User: The target is a DUF192 domain-containing protein from a viral metagenome.

Target sequence: MSAVKDGDKYTLRVGKGSRTTFQVKLAVSDEVKIRGLSGRRHMPWNEGLLFLYDSMAVQSMWMVDMMFALDIVWLNDWFEIVHITYNTPPCTTKPNCVSYDSKYKVKYAIEMNAGAAEDHGFTIGKTLYVII

Starting binder: MKGPPYAVQTDDLPMSKEEIKEYFKKNGLKLTPLMPSLIRNVGSDDEEQAEKVKELMDELSRENPAYKRFFEELERRLR

The two are predicted to dock like this:
């Protein structure tokens, strides 16, 4: 079955020819995308949450009820990195939390531990590949 | 094809991104995050990878004949 659902897992190769891999779980439904990683105490260094949006658009995220800082890797519909937001601190002051936007139209985003984007070689212009 | 300085056909794909997106839009197909990787691995020399790719293409083709026609065209271009 080719349909994707919340909690599905992909292993990503970070760039063409790279041996670096990164694990993601999918957030497809609005409920899971809104919840994100809020309330999570920790996450493995090599793991992230992949958000699937319905269409290419400028998207925003906020860090409401997060317990640790994130890096956000923003991707277009060809799984190319178009923007990275680094080191977003947790926010507990809803509705006054700062929103971080993608700057460009995107179809996907990956939330990961702050510092993990650099460590795994996520850089603007790279294409991510799902290992089949 | 003329577009932004960085928007060109890529040698890594058997069809241009523009061709693929036009086909998908015309046929109501979604470009999922798996699709770029699937397309890139059509014709893989790795036997295990090729088998997994074929299984996924067959599954998609059963869901929608437009995928079947798309994959047949991809395979034709890779010959």
């Amino acid at each position: 079955m080719s349909a994707v659902k919340d909690g599905d897992k992909y292993t990503l190769r970070v760039g063409k020819g790279s041996r670096t891999t990164f694990q993601v779980k999918l957030a497809v439904s609005d409920e899971v995308k809104i919840r994100g990683l809020s309330g999570r105490r920790h996450m493995p260094w090599n793991e992230g949450l992949l958000f699937l949006y319905d269409s290419m658009a400028v998207q925003s995220m906020w860090m409401v009820d997060m317990m640790f800082a994130l890096d956000i890797v923003w991707l277009n519909d060809w799984f190319e990195i178009v923007h990275i937001t680094y080191n977003t601190p947790p926010c507990t002051t809803k509705p006054n939390c700062v929103s971080y936007d993608s700057k460009y139209k995107v179809k996907y985003a990956i939330e990961m531990n702050a510092g993990a984007a650099e460590d795994h070689g996520f850089t603007i212009g790279k294409t991510l590949y799902v290992i089949i | 094809m003329k577009g932004p300085p960085y928007a060109v056909q890529t040698d890594d794909l058997p069809m241009s991104k523009e061709e693929i997106k036009e086909y998908f839009k015309k046929n109501g197909l979604k470009l999922t995050p798996l699709m770029p990787s699937l397309i890139r691995n059509v014709g893989s020399d790795d036997e295990e990878q090729a088998e997994k790719v074929k299984e996924l293409m067959d599954e998609l083709s059963r869901e929608n004949p437009a995928y079947k026609r798309f994959f047949e065209e991809l395979e034709r271009r890779l010959r």

Expert: Every structure and binding outcome here is predicted, and none is measured.

User: Suppose the binder had alanine in place of Leu38 and histidine in place of Glu63. Would that be an upgrade?

Expert: No, a predicted wash, so the parent sequence stays. In helix 2, alanine nearly loses leucine's contact with target Ile132. In helix 3, histidine still touches target Met1 and hydrogen-bonds to its backbone instead of to target Ser2.

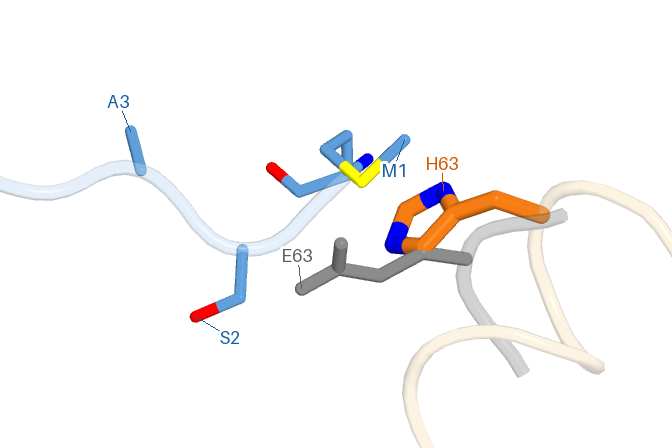
Histidine in place of Glu63 near target Met1 and Ser2, with old side chains gray, new ones orange and target residues blue. In every panel, a dashed line is a polar contact in that particular model; the text follows the consensus of the predictions, so the two can differ.

User: Explain what methionine in place of Ser37 and phenylalanine in place of Leu38 do.

Expert: They impair predicted binding, leaving no reliable placement for the binder. Ser37, in helix 2, hydrogen-bonds to target Val130's backbone. Losing its hydroxyl may matter, as may the added bulk.

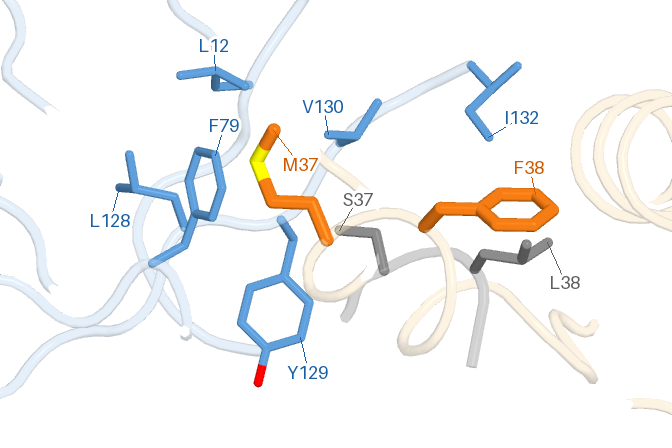
Methionine in place of Ser37 and phenylalanine in place of Leu38, near target Val130 and Ile132.

User: Do glutamate in place of Gln9, aspartate in place of Lys21 and threonine in place of Ser37 tighten or loosen the modelled complex?

Expert: They tighten it, and this mutant becomes the parent sequence. Loop position 9, previously unengaged, hydrogen-bonds to target Tyr129 and the backbone of target Lys16. In helix 1, Asp21 trades a salt bridge with target Asp77 for a hydrogen bond to target Trp78. Thr37 keeps the backbone bond, and its extra methyl may explain a new contact with target Ile132. No single change can be credited.

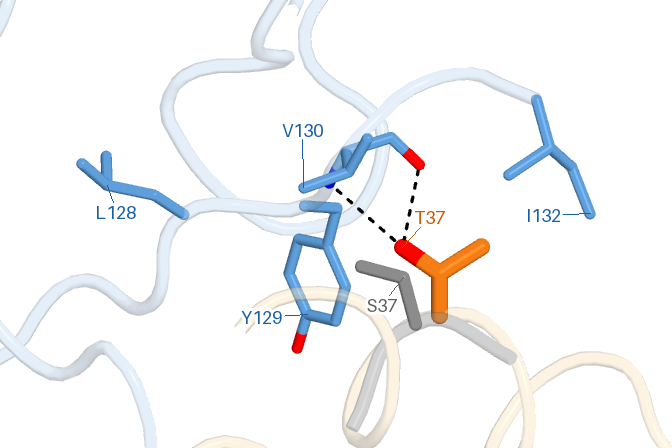
Threonine in place of Ser37, near target Val130 and Ile132.

User: Classify the effect on binding of asparagine in place of Thr10, valine in place of Ile20 and tyrosine in place of Arg40.

Expert: Decreased, in the prediction. Tyr40, in helix 2, removes a positive charge beside target Lys16 but finds no new partners. Val20 still meets target Trp78, Asn10 only grazes target Tyr129, and binder Glu9 loses its backbone bond.

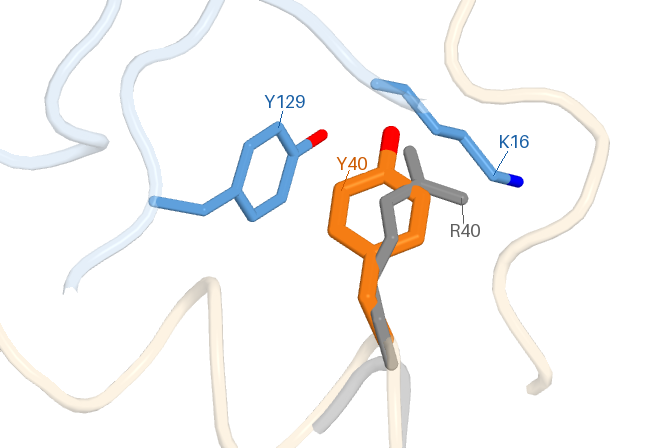
Tyrosine in place of Arg40, near target Lys16 and Tyr129.

User: What do arginine in place of Lys17 and arginine in place of Glu59 do to affinity?

Expert: They reduce predicted affinity. In helix 1, Arg17 preserves lysine's contact with target Trp78 and salt bridge to target Glu80. In helix 3, Arg59 loses glutamate's hydrogen bond to target Met1's backbone, the likelier cost.

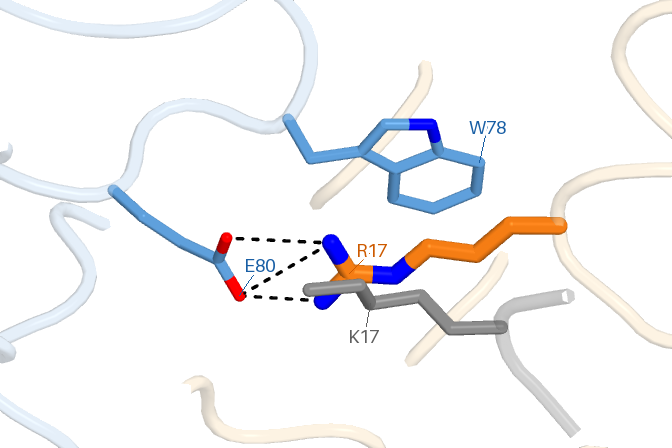
Arginine in place of Lys17, near target Trp78 and Glu80.

User: Would asparagine in place of Thr10, arginine in place of Lys17 and tyrosine in place of Arg40 be an upgrade?

Expert: No, a predicted downgrade. Asn10 engages nothing, Arg17 mimics lysine, and Tyr40 touches only target Tyr129. Elsewhere, binder Tyr6 and Gln49 lose contacts.

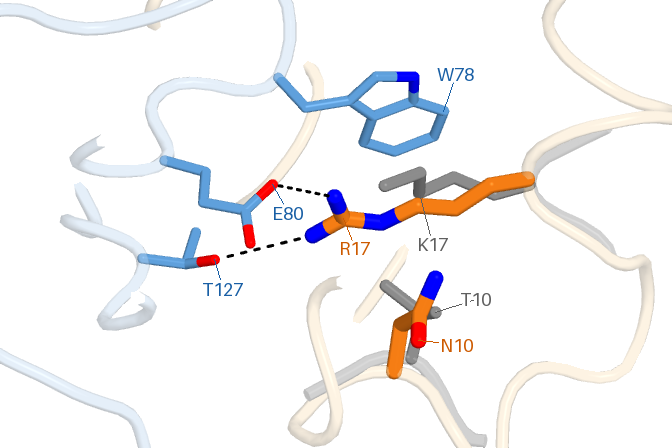
Arginine in place of Lys17 and asparagine in place of Thr10, with target Trp78, Glu80 and Thr127.

User: Explain what asparagine in place of Thr10, arginine in place of Lys17 and leucine in place of Asn41 do.

Expert: They leave predicted binding about unchanged, so none is kept. Positions 10 and 17 behave as before, while Leu41, in helix 2, just brushes target Ile132. This hints that Tyr40 contributes to the previous mutant's loss.

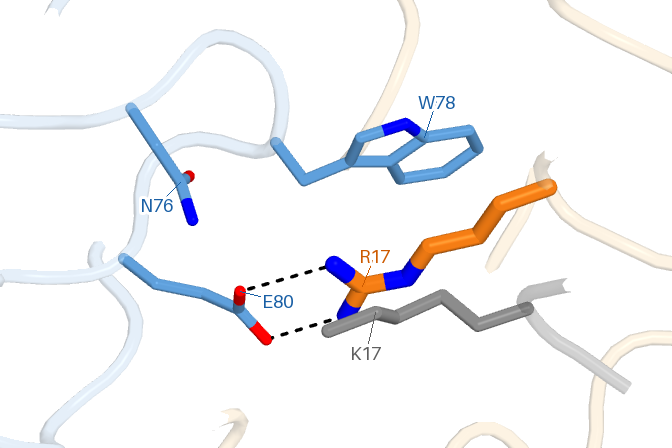
Arginine in place of Lys17, near target Asn76, Trp78 and Glu80.

User: Do alanine in place of Pro36 and tyrosine in place of Arg40 tighten or loosen the modelled complex?

Expert: They tighten it, giving a new parent sequence. Position 36 shifts from target Thr127 and Tyr129 to target Trp78. Tyr40 now rests against all three and hydrogen-bonds to target Glu80 and Trp78's backbone. The two positions lie one helical turn apart, so replacing proline plausibly lets the ring settle where it otherwise does not.

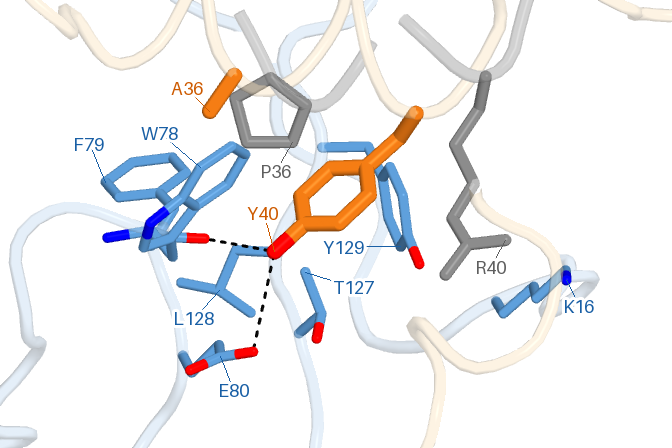
Tyrosine in place of Arg40 and alanine in place of Pro36, near target Trp78, Glu80, Thr127 and Tyr129.

User: Classify the effect of aspartate in place of Ala7, glutamate in place of Lys26 and threonine in place of Val53.

Expert: Predicted binding is increased, and this becomes the parent sequence. Loop residue Asp7 skims target Ile124 and Gly125, Glu26 has no steady partner, and Thr53, like valine, grazes target Ile132. Binder Gln49 gains a bond to that residue's backbone, but the changed positions' own contacts do not explain the gain.

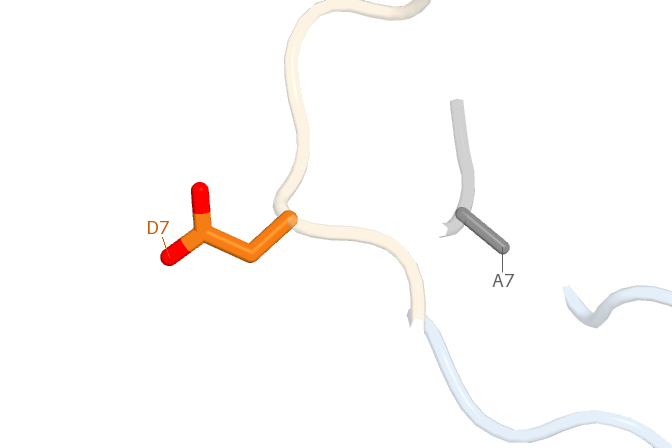
Aspartate in place of Ala7, with the old binder overlaid on the new pose and no target residue in range.

User: On this parent sequence, what do arginine in place of Lys17 and arginine in place of Glu59 do to affinity?

Expert: They reduce it again in the prediction. Arg17 keeps its partners, but Arg59 loses target Met1, and binder Glu9 loses contact with target Lys126 and Thr127.

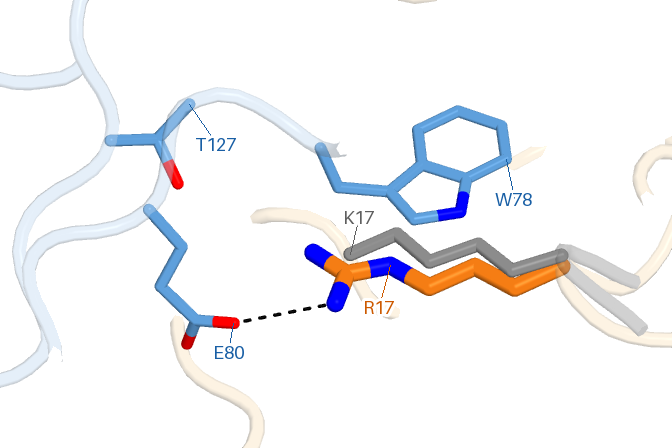
Arginine in place of Lys17, with target Trp78, Glu80 and Thr127.

User: Would isoleucine in place of Thr32 and serine in place of Glu63 be an upgrade?

Expert: No, a large predicted downgrade, without a dependable docked structure. Loop residue Thr32 hardly meets target Tyr108, while Glu63 bonds to target Met1's backbone. Serine may be too short to reach it, as histidine can, though either change could be responsible.

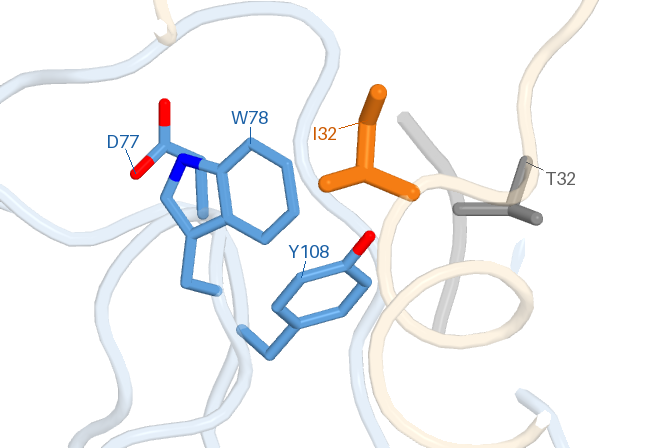
Isoleucine in place of Thr32, near target Asp77, Trp78 and Tyr108.

User: Explain what leucine in place of Pro5, asparagine in place of Thr10 and valine in place of Ile20 do.

Expert: They leave predicted binding roughly unchanged, and the parent sequence stays. In the opening loop, Leu5 loses target Tyr104, while Asn10 gains hydrogen bonds to target Thr127 and Tyr129, perhaps compensating. Val20 retains target Trp78.

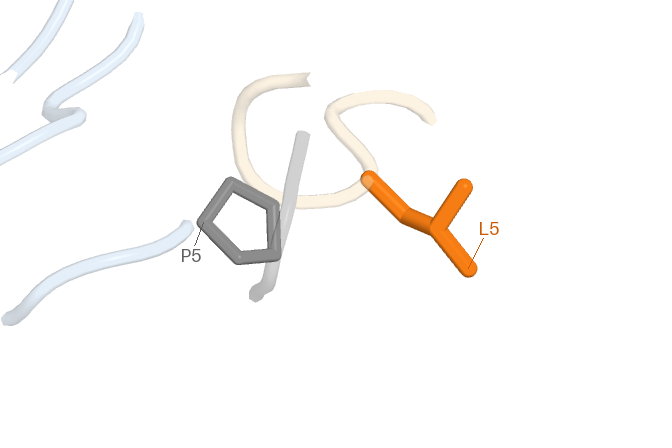
Leucine in place of Pro5, with the old binder overlaid on the new pose and no target residue in range.

User: Do isoleucine in place of Leu31, methionine in place of Ala36 and aspartate in place of Glu59 tighten or loosen the modelled complex?

Expert: They loosen it greatly. Ile31 and Met36 both touch target Trp78, but loop position 31 loses target Asp77 and its bond to target Tyr108. Asp59 loses target Met1 despite keeping the charge, suggesting that reach matters too.

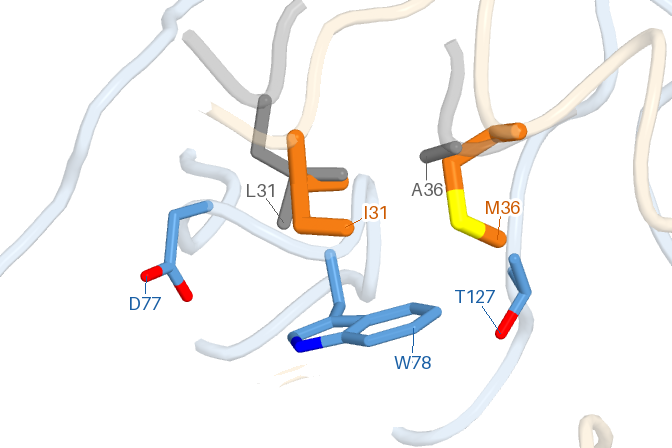
Isoleucine in place of Leu31 and methionine in place of Ala36, near target Asp77, Trp78 and Thr127.

User: Classify the effect of tyrosine in place of each of Glu9, Asp21 and Ile39.

Expert: Predicted binding is sharply decreased. Tyr21 bonds to target Asp77 and Trp78, and Tyr39 keeps contact with the latter. Tyr9, however, loses glutamate's hydrogen bonds to the target backbone at Lys16, Gly125 and Thr127, probably the main cost.

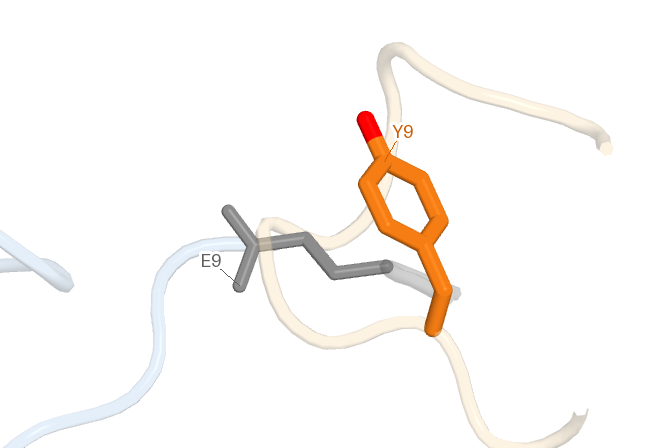
Tyrosine in place of Glu9, with the old binder overlaid on the new pose and no target residue in range.

User: What do leucine in place of Asp7, arginine in place of Lys17 and valine in place of Thr37 do to affinity?

Expert: They greatly reduce predicted affinity, and the binder's position becomes uncertain. Valine resembles threonine in shape but lacks the hydroxyl for bonding to target Val130's backbone. That fits the methionine result, although the other changes may contribute.

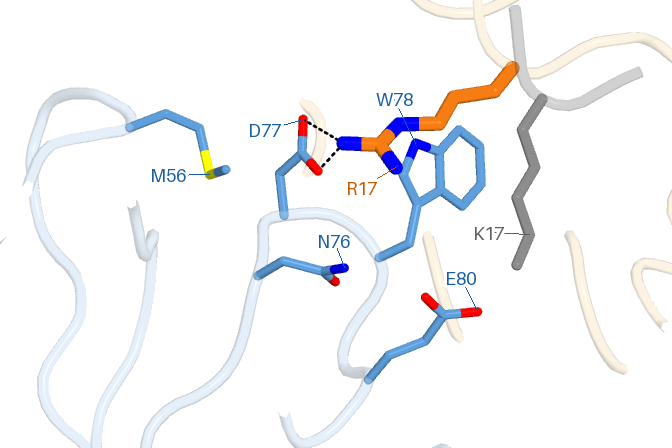
Arginine in place of Lys17, near target Asp77, Trp78 and Glu80.

User: Would glycine in place of Val8, arginine in place of Lys17 and arginine in place of Lys25 be an upgrade?

Expert: No, a predicted downgrade. Arg17 keeps its partners and position 25 stays unengaged. Gly8 loses faint contacts with target Glu80 and Gly125, and its flexibility may unsettle the loop, where neighbouring Glu9 loses target Lys126.

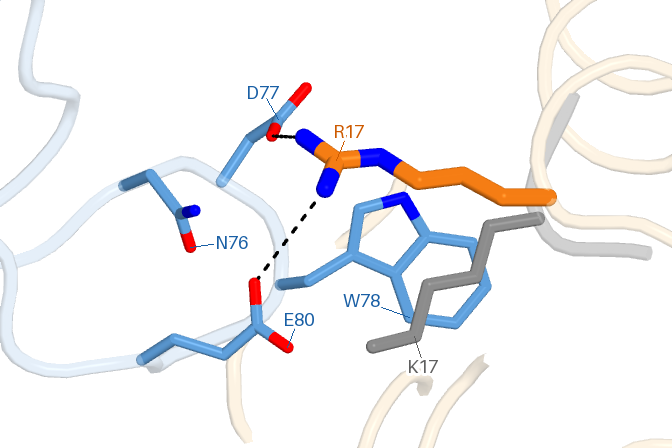
Arginine in place of Lys17, near target Asn76, Trp78 and Glu80.

User: Explain what aspartate in place of Tyr40 and glutamate in place of Gln49 do.

Expert: They severely impair predicted binding. Asp40 gains a salt bridge with target Lys16 but gives up the ring's contacts with target Trp78 and Thr127. In helix 3, Glu49 loses the bond to target Ile132's backbone, perhaps repelled by that terminal residue's carboxylate.

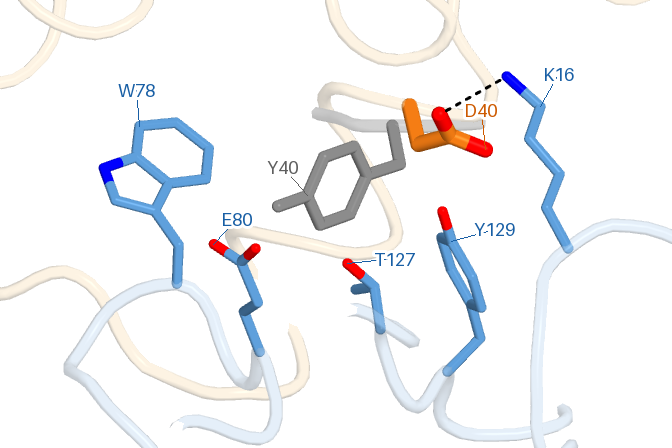
Aspartate in place of Tyr40, with target Lys16, Trp78, Thr127 and Tyr129.

User: Which design is best overall?

Expert: The mutant that adds Asp7, Glu26 and Thr53 to the retained Glu9, Asp21, Ala36, Thr37 and Tyr40. It is predicted to bind far better than the start.

Its sequence: MKGPPYDVETDDLPMSKEEIDEYFKENGLKLTPLMATLIYNVGSDDEEQAEKTKELMDELSRENPAYKRFFEELERRLR

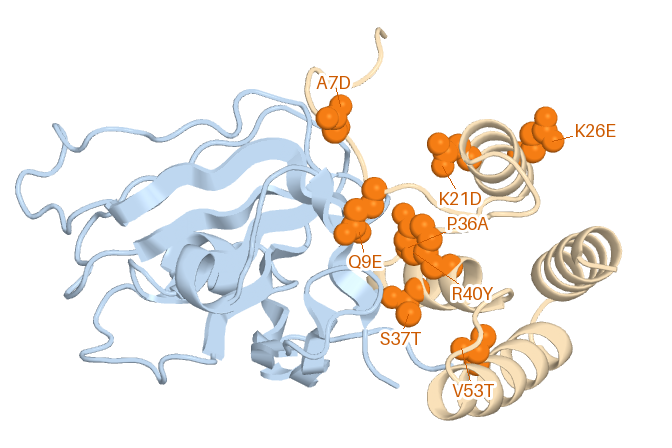
The whole final complex, target pale blue and binder pale orange, with side chains that differ from the start as orange spheres.

User: What does this target want from a binder?

Expert: The predictions favor surrounding target Trp78 with nonpolar binder side chains at 20, 31, 36 and 39, with a positive residue at 17 pairing with target Glu80. They favor tyrosine at 40 when accompanied by alanine at 36. They also favor hydrogen bonds to the target's backbone from the binder: glutamate at 9, a small hydroxyl side chain at 37, glutamine at 49, and glutamate at 59 and 63, where histidine also appears tolerated.

Since changes come in groups, individual blame is tentative, but the predictions argue against tyrosine at 9, losing the hydroxyl at 37, aspartate at 40, arginine or aspartate at 59, and serine at 63.